Designing a minibinder for a SegE-like GIY-YIG protein

How can a small helical protein grip a surface that mixes acids, aromatic rings and exposed loop backbone? Acids prefer water unless offered a polar partner, rings and aliphatic groups favor burial, and backbone needs well-aimed hydrogen bonds. This is the problem posed by a site on a putative endonuclease from Enterobacterales, a SegE-like GIY-YIG domain-containing protein.

Target sequence: MIWNIFYPDEFSIDDVYENAAFVYMIQFTNTNEYYFGVKQVYKALKDVSKLTQQTRESNWLEYISSSKSVKERIQAGEPFRKTILWMFPTLQQASNLETALISIFGTHPLNINQAIMTKQRLKKDNGYQFSVLQRIMGDLS

Starting binder, 90 residues: ESHYRRYIKALLGEAKGVGTERLIDLLVKIRAALPEDKAKKLDELIEKYAKGEISFEDFDKEVAKVIGDDANLMKLLFMVRRIIEEREKQ

A model of the two together, with the target as the first chain:
């Protein structure tokens, strides 16, 4: 299964390498259940500006989810789509958006996220992450 | 279209390989950001790889040495790696 790009006018697939992490959605197409997550593009790298020749690529291309239940359903053959929602140069930015999405959507009957397990400092960005959240929230609703 | 871009295009061929135009764009960008001595080293590595004289693994290791710890150029190298890995699966 390959990654879909939710906003192809904003990103192509290889733009992940310009970023440290992306926020993604898994959707089971038979039930319309959905799951939000974050994935690092590079192993142990939280900020893409810190790349060196020692940096190794993560398994992001083949990656499915850290959720045991999501992985088990996919391994059992349930039809699904995996989609990149937005990419960020830092893991902190991606984690902030993931947390916001789970907070908004996590009690929806079809959302299958089970927890919010992150603590992040907030950094002013002149409303950038807020505008991204509003766009995604509207398009997913 | 620059003379260098046409040269790289001729070396990498005109086959319907996945991402050939993107690969050429990335290699041109990497070269343009290097000092001349390193840019000439990159030229040699591209020629050897295109002729099959070195594997992609050896090409990648040598280009990484040329780039060093330049984060902007390493991003481009990761994109090159993905394209070539995809082409070699064909």
């Amino acid at each position: 299964m390959i990654w879909n790009i939710f906003y192809p006018d904003e990103f192509s697939i290889d733009d992940v390498y310009e970023n440290a992490a992306f926020v993604y959605m898994i959707q089971f197409t038979n039930t319309n259940e959905y799951y939000f997550g974050v994935k690092q593009v590079y192993k142990a790298l939280k900020d893409v500006s810190k790349l060196t020749q020692q940096t190794r690529e993560s398994n992001w291309l083949e990656y499915i989810s850290s959720s045991k239940s999501v992985k088990e359903r996919i391994q059992a053959g349930e039809p699904f789509r995996k989609t990149i929602l937005w990419m960020f140069p830092t893991l902190q930015q991606a984690s902030n958006l993931e947390t916001a999405l789970i907070s908004i959507f996590g009690t929806h009957p079809l959302n299958i996220n089970q927890a919010i397990m992150t603590k992040q400092r907030l950094k002013k960005d002149n409303g950038y992450q807020f505008s991204v959240l509003q766009r995604i929230m509207g398009d997913l609703s | 279209e620059s003379h260098y871009r046409r040269y790289i295009k001729a070396l990498l061929g005109e086959a319907k390989g996945v991402g050939t135009e993107r690969l050429i764009d990335l290699l041109v960008k990497i070269r343009a950001a290097l000092p001349e001595d390193k840019a000439k080293k990159l030229d040699e590595l591209i020629e050897k790889y295109a002729k099959g004289e070195i594997s992609f693994e050896d090409f990648d290791k040598e280009v990484a040495k040329v780039i060093g710890d330049d984060a902007n150029l390493m991003k481009l190298l990761f994109m090159v790696r993905r394209i070539i890995e995809e082409r070699e699966k064909q």

The binder's fifth helix lies against a target helix carrying Asp14, Tyr17 and Glu18, and against loop residues between Tyr42 and Leu61. Every structure and every change in binding here is computed, and none is measured. Swaps are always in the binder, and each design is built on and compared with the incumbent, the best so far.

Design 1. What happens with lysine in place of both Arg22 and Ala71, and glutamate in place of Met79? Result: predicted affinity decreases sharply, and no reliable complex emerges. In the starting design, Arg22 forms a salt bridge with the target's Asp14, Ala71 touches its Ser49 and Leu51, and Met79 rests on its Tyr17 and Glu18. Glutamate beside Glu18 plausibly brings repulsion, though any of the swaps could contribute.

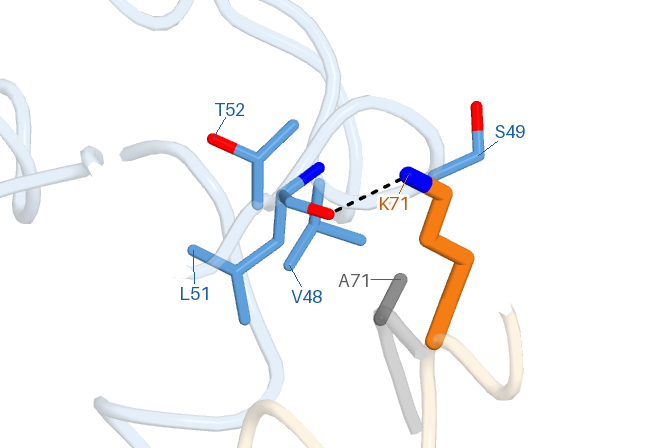
Lysine in place of Ala71 near target Ser49 and Leu51, with the old side chain gray, the new one orange and target residues blue. Each close-up shows one of several predicted models, with close polar atoms joined by dashes; the text goes by what most predictions agree on, which may be fewer bonds.

Design 2. What about valine in place of both Arg22 and Ala71, and isoleucine in place of Ala64? Result: this is a far poorer predicted binder, with no dependable placement. Valine cannot keep the salt bridge to target Asp14. Branched side chains might also crowd the target loop, which Ala71 contacts and Ala64 just grazes at Gln53.

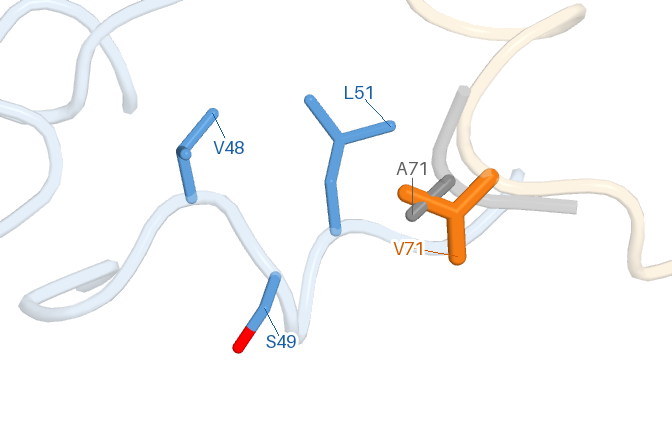
Valine in place of Ala71 near target Val48, Ser49 and Leu51.

Design 3. How does the binder fare with tyrosine in place of Arg22 and alanine in place of both Met79 and Arg82? Result: it ranks much worse, and its docking is uncertain. Arg82 hydrogen-bonds to target Tyr17, touches Leu61 and pairs with Glu57. Losing both arginines and the methionine probably strips away charge pairing and packing together.

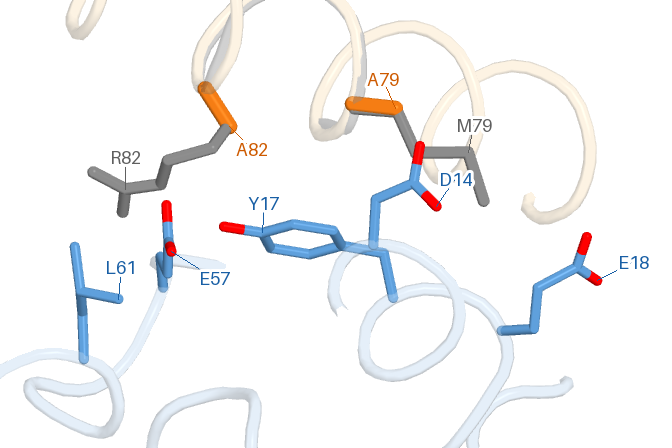
Alanines in place of Met79 and Arg82, overlaid on the earlier pose, near target Tyr17, Glu18, Glu57 and Leu61.

Design 4. What does methionine in place of Ile83 do? Result: the swap is predicted to be harmless, but no improvement. Isoleucine has no lasting target contact, whereas methionine reaches Asp14. A nonpolar touch on an acid apparently adds little, and the starting design remains the incumbent.

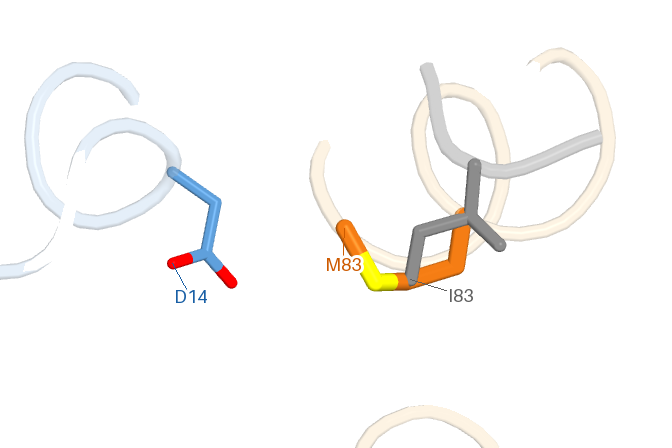
Methionine in place of Ile83 near target Asp14.

Design 5. And glutamine in place of Ala71? Result: predicted affinity increases, making this the incumbent. Where alanine only packs, glutamine hydrogen-bonds to the backbone of target Ser49 and Leu51, a likely source of the gain, since an amide suits exposed peptide groups. Elsewhere, binder Arg82 trades its hydrogen bond to Tyr17 for contacts with Asp14 and Trp60, while binder Asp69 and Lys75 let go of the Gln53 backbone and Val48, respectively.

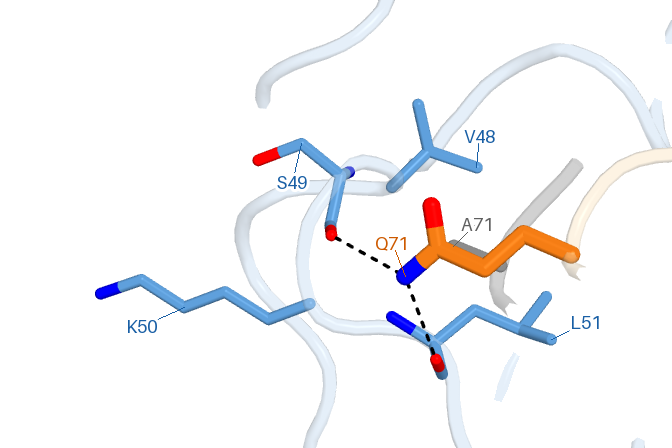
Glutamine in place of Ala71 beside target residues Val48 to Leu51.

Design 6. What follows from lysine in place of Met79 and tyrosine in place of Arg82? Result: this design is expected to be a stronger binder, and both swaps are kept. Lys79 preserves packing on target Asp14 and Tyr17 and adds salt bridges to Asp15 and Glu18, although binder Lys75 loses its own to Glu18. Tyr82 gives up the salt bridge to Asp14 but extends the packing on Tyr17 and Trp60 to Ile13, Asp14 and Leu61. A cation among acids and a ring among hydrophobic groups both make sense, but their shares cannot be separated.

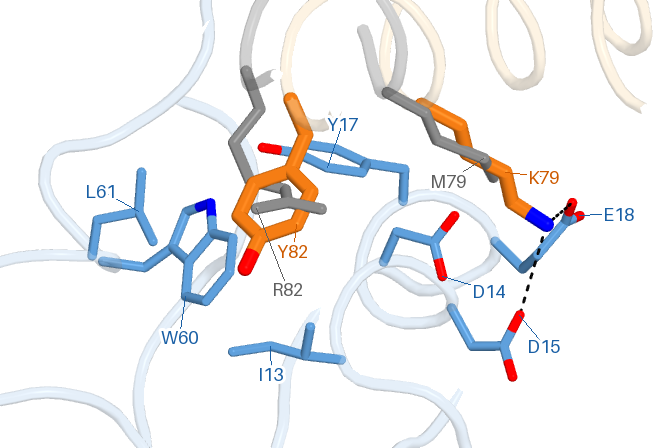
Lysine in place of Met79 and tyrosine in place of Arg82 near target Ile13, Asp15, Tyr17, Glu18 and Trp60.

Design 7. What if valine stands in place of both Ile67 and Phe78? Result: the pair is predicted to be very harmful, leaving no convincing complex. Ile67 only brushes target Gln53, but Phe78 lies against Tyr17, Tyr42 and Glu57. The lost ring is therefore the likelier cause.

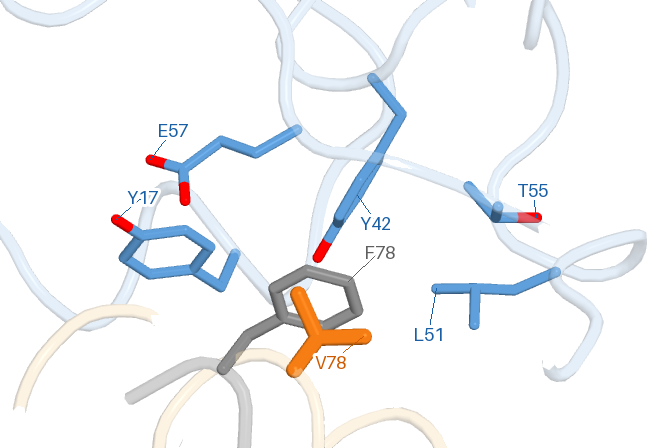
Valine in place of Phe78 near target Tyr17, Tyr42 and Glu57.

Design 8. What is the effect of lysine in place of Ala10? Result: the design ranks about level with the incumbent, which stays. Neither side chain, on the binder's first helix, keeps contact with the target, so the added charge presumably finds no partner there.

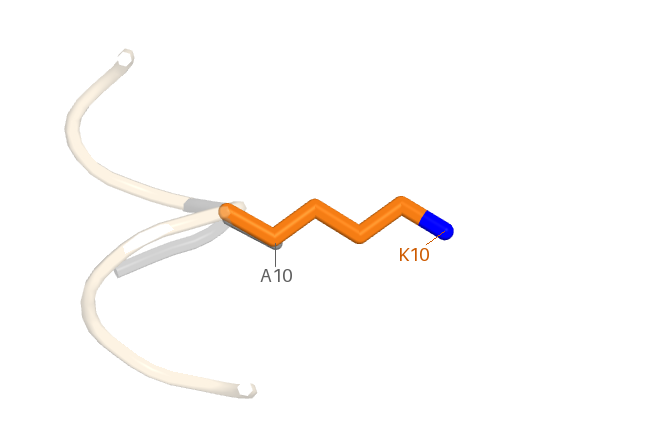
Lysine in place of Ala10, with no target residue close enough to draw.

Design 9. How about valine in place of Phe78 with phenylalanine in place of Tyr82? Result: a much weaker binder is expected, and its position is unresolved. Phenylalanine retains the ring that meets target Trp60 and Leu61, dropping only the hydroxyl. Suspicion again falls on Val78, though it is never tried alone.

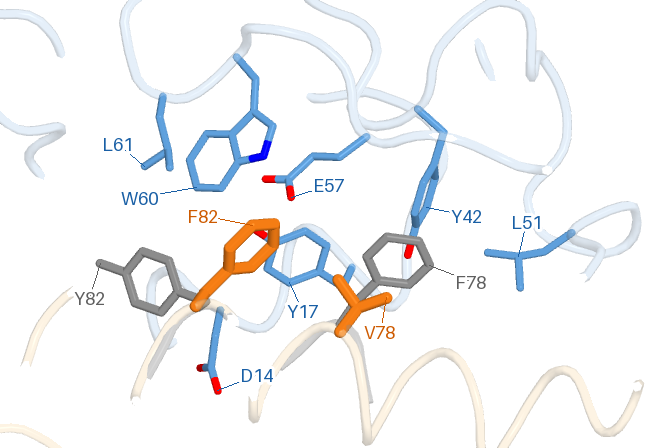
Valine in place of Phe78 and phenylalanine in place of Tyr82, overlaid on the earlier pose, near target Tyr17, Tyr42 and Trp60.

Design 10. What comes of alanine in place of Arg22 and arginine in place of Phe78? Result: predicted affinity decreases greatly, with no trustworthy binding geometry. Alanine cannot maintain the salt bridges to target Asp14 and Asp15, and arginine would put a charge where a ring meets the target's tyrosines. Either could be costly.

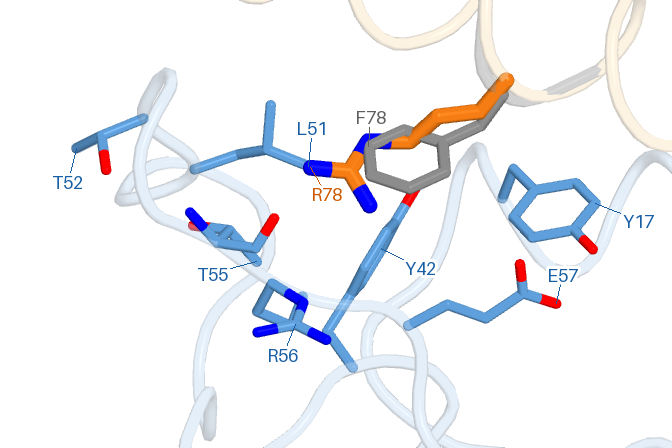
Arginine in place of Phe78, overlaid on the earlier pose, near target Tyr17, Tyr42 and Glu57.

Design 11. What about tyrosine in place of Gln71, methionine in place of Lys75 and arginine in place of Tyr82? Result: the design ranks far worse and cannot be placed with confidence. The amide that bonds to the target loop disappears, as do the charge near Glu18 and the ring against Trp60. Earlier designs dock with Arg82, so that swap alone seems an unlikely explanation.

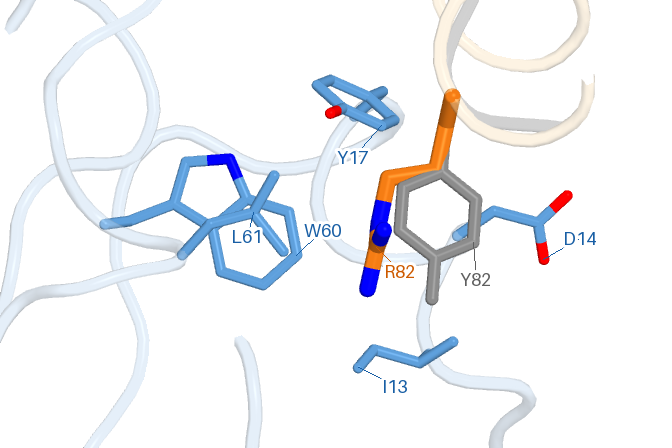
Arginine in place of Tyr82, overlaid on the earlier pose, near target Ile13, Tyr17, Trp60 and Leu61.

Design 12. What do glutamate in place of Met74 and histidine in place of Lys75 do? Result: they are predicted to be strongly harmful, and no clear arrangement is found. Met74 lies along target Leu51, Thr52 and Gln53, where burying a carboxylate could be expensive. Histidine, mostly neutral, would also remove positive charge beside Glu18.

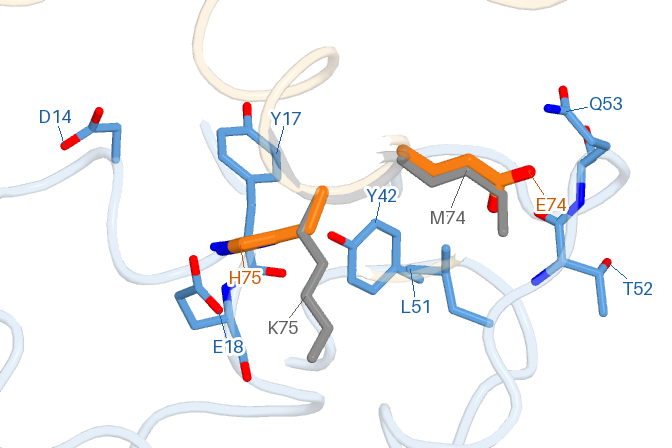
Glutamate in place of Met74 and histidine in place of Lys75, overlaid on the earlier pose, near target Glu18, Leu51 and Gln53.

Design 13. What happens with serine in place of Ala64, methionine in place of Ile83 and lysine in place of Glu85? Result: this better predicted binder becomes the incumbent, with all three swaps. Position 64 keeps its backbone hydrogen bond to target Gln53, and Met83 firms up a marginal contact with Asp14. Glu85 has no steady partner, whereas Lys85 pairs with target Glu57. Since Met83 alone makes little difference in design 4, the charge reversal is a plausible but unproven explanation.

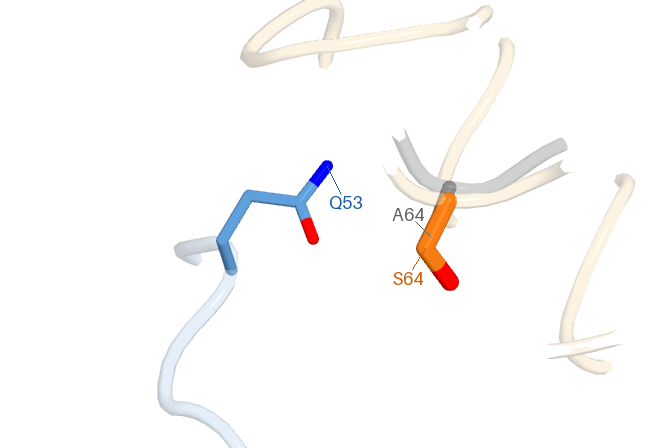
Serine in place of Ala64 near target Gln53.

Design 14. And glutamine in place of Gly68, glutamate in place of Met74 and lysine in place of Phe78? Result: predicted affinity decreases steeply, and the complex is ill-defined. Charges replace the nonpolar groups facing target Leu51, Tyr17 and Tyr42, probably spoiling the packing. Replacing glycine might also disturb the binder loop whose backbone bonds to Gln53.

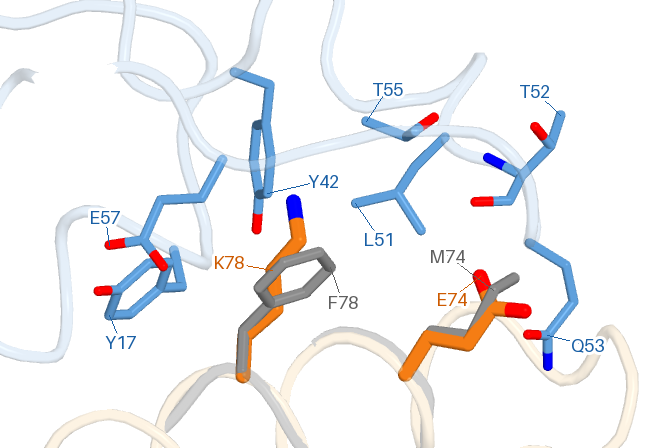
Glutamate in place of Met74 and lysine in place of Phe78, overlaid on the earlier pose, near target Tyr17, Tyr42 and Leu51.

Design 15. What of arginine in place of Gly68, histidine in place of Lys75 and glutamine in place of Lys79? Result: the design is expected to be a far weaker binder. Arg68 touches target Gln53 without the former backbone hydrogen bond, while His75 still contacts Glu18. Gln79 hydrogen-bonds to Asp14 but forfeits the salt bridges to Asp15 and Glu18. These losses seem to outweigh the gains, which include binder Arg22 pairing with Asp15.

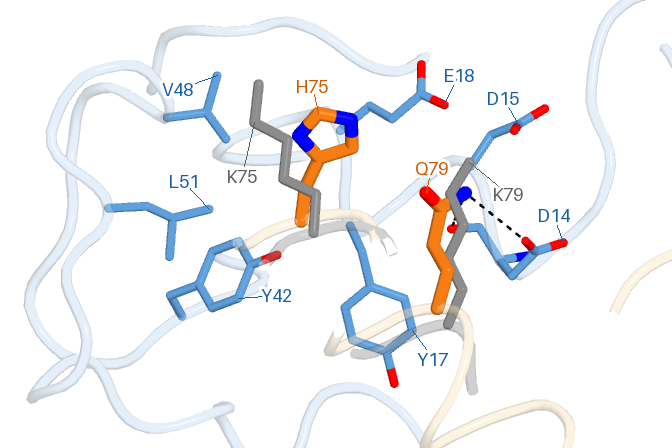
Histidine in place of Lys75 and glutamine in place of Lys79 near target Asp14, Asp15 and Glu18.

Design 16. How do alanine in place of Met74 and arginine in place of Lys79 fare? Result: the design ranks much worse. Arg79 keeps lysine's salt bridges and adds target Asp14, and binder Arg22 gains Asp15. Ala74, however, scarcely reaches Leu51 and abandons Thr52 and Gln53. The likely reading is that extra charge pairs cannot repay the lost packing.

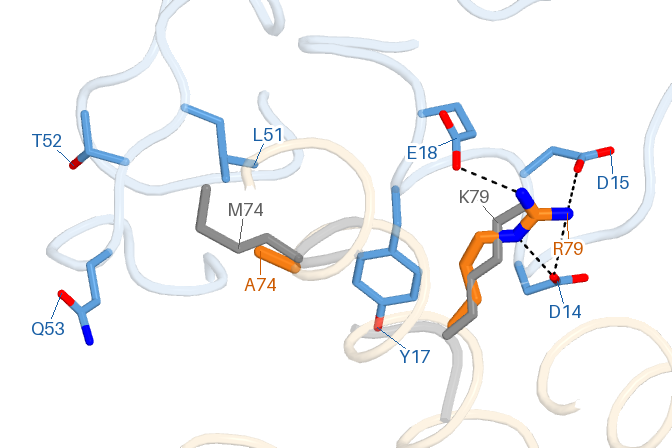
Alanine in place of Met74 and arginine in place of Lys79 near target Asp14, Asp15, Glu18 and Leu51.

Design 17. What does methionine in place of Phe78 do? Result: it makes a poorer predicted binder. Methionine still touches target Tyr17 and Tyr42 and adds Glu57, while binder Arg22 gains Asp15 and binder Lys75 gains Val48. The contacts do not explain the decline; perhaps a flat, rigid ring fits the tyrosines better than a flexible chain.

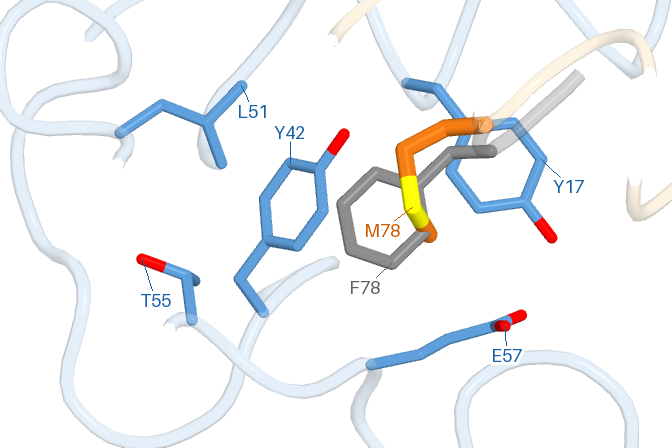
Methionine in place of Phe78 near target Tyr17, Tyr42 and Glu57.

The best overall is design 13, which carries Ser64, Gln71, Lys79, Tyr82, Met83 and Lys85. It ranks far better than the start, and its interface is predicted with confidence.

Final sequence: ESHYRRYIKALLGEAKGVGTERLIDLLVKIRAALPEDKAKKLDELIEKYAKGEISFEDFDKEVSKVIGDDQNLMKLLFKVRYMIKEREKQ

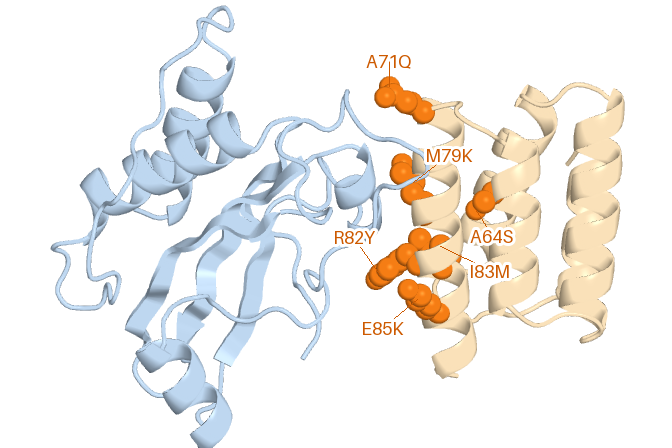
The final complex, with the target pale blue, the binder pale orange and side chains that differ from the start as orange spheres.

What, then, does this target want? The predictions favor a packed center on the binder's fifth helix: Phe78 against target Tyr17 and Tyr42, Met74 along Leu51 to Gln53, and Tyr82 against Ile13, Tyr17, Trp60 and Leu61. Around it they favor cations facing acids, with binder Arg22 at Asp14, Lys79 at Asp15 and Glu18, Lys75 near Glu18, and Lys85 at Glu57. For the target's loop they favor hydrogen bonds, from Gln71 to the backbone of Ser49 and Leu51, and from the binder's backbone at 64 and 68 to Gln53.

They disfavor small or charged side chains at binder positions 74 and 78, an acid at 79, and replacing Arg22 or Gly68. Only the preferences for Gln71 over alanine and Phe78 over methionine rest on single swaps; the others are inferred from combinations.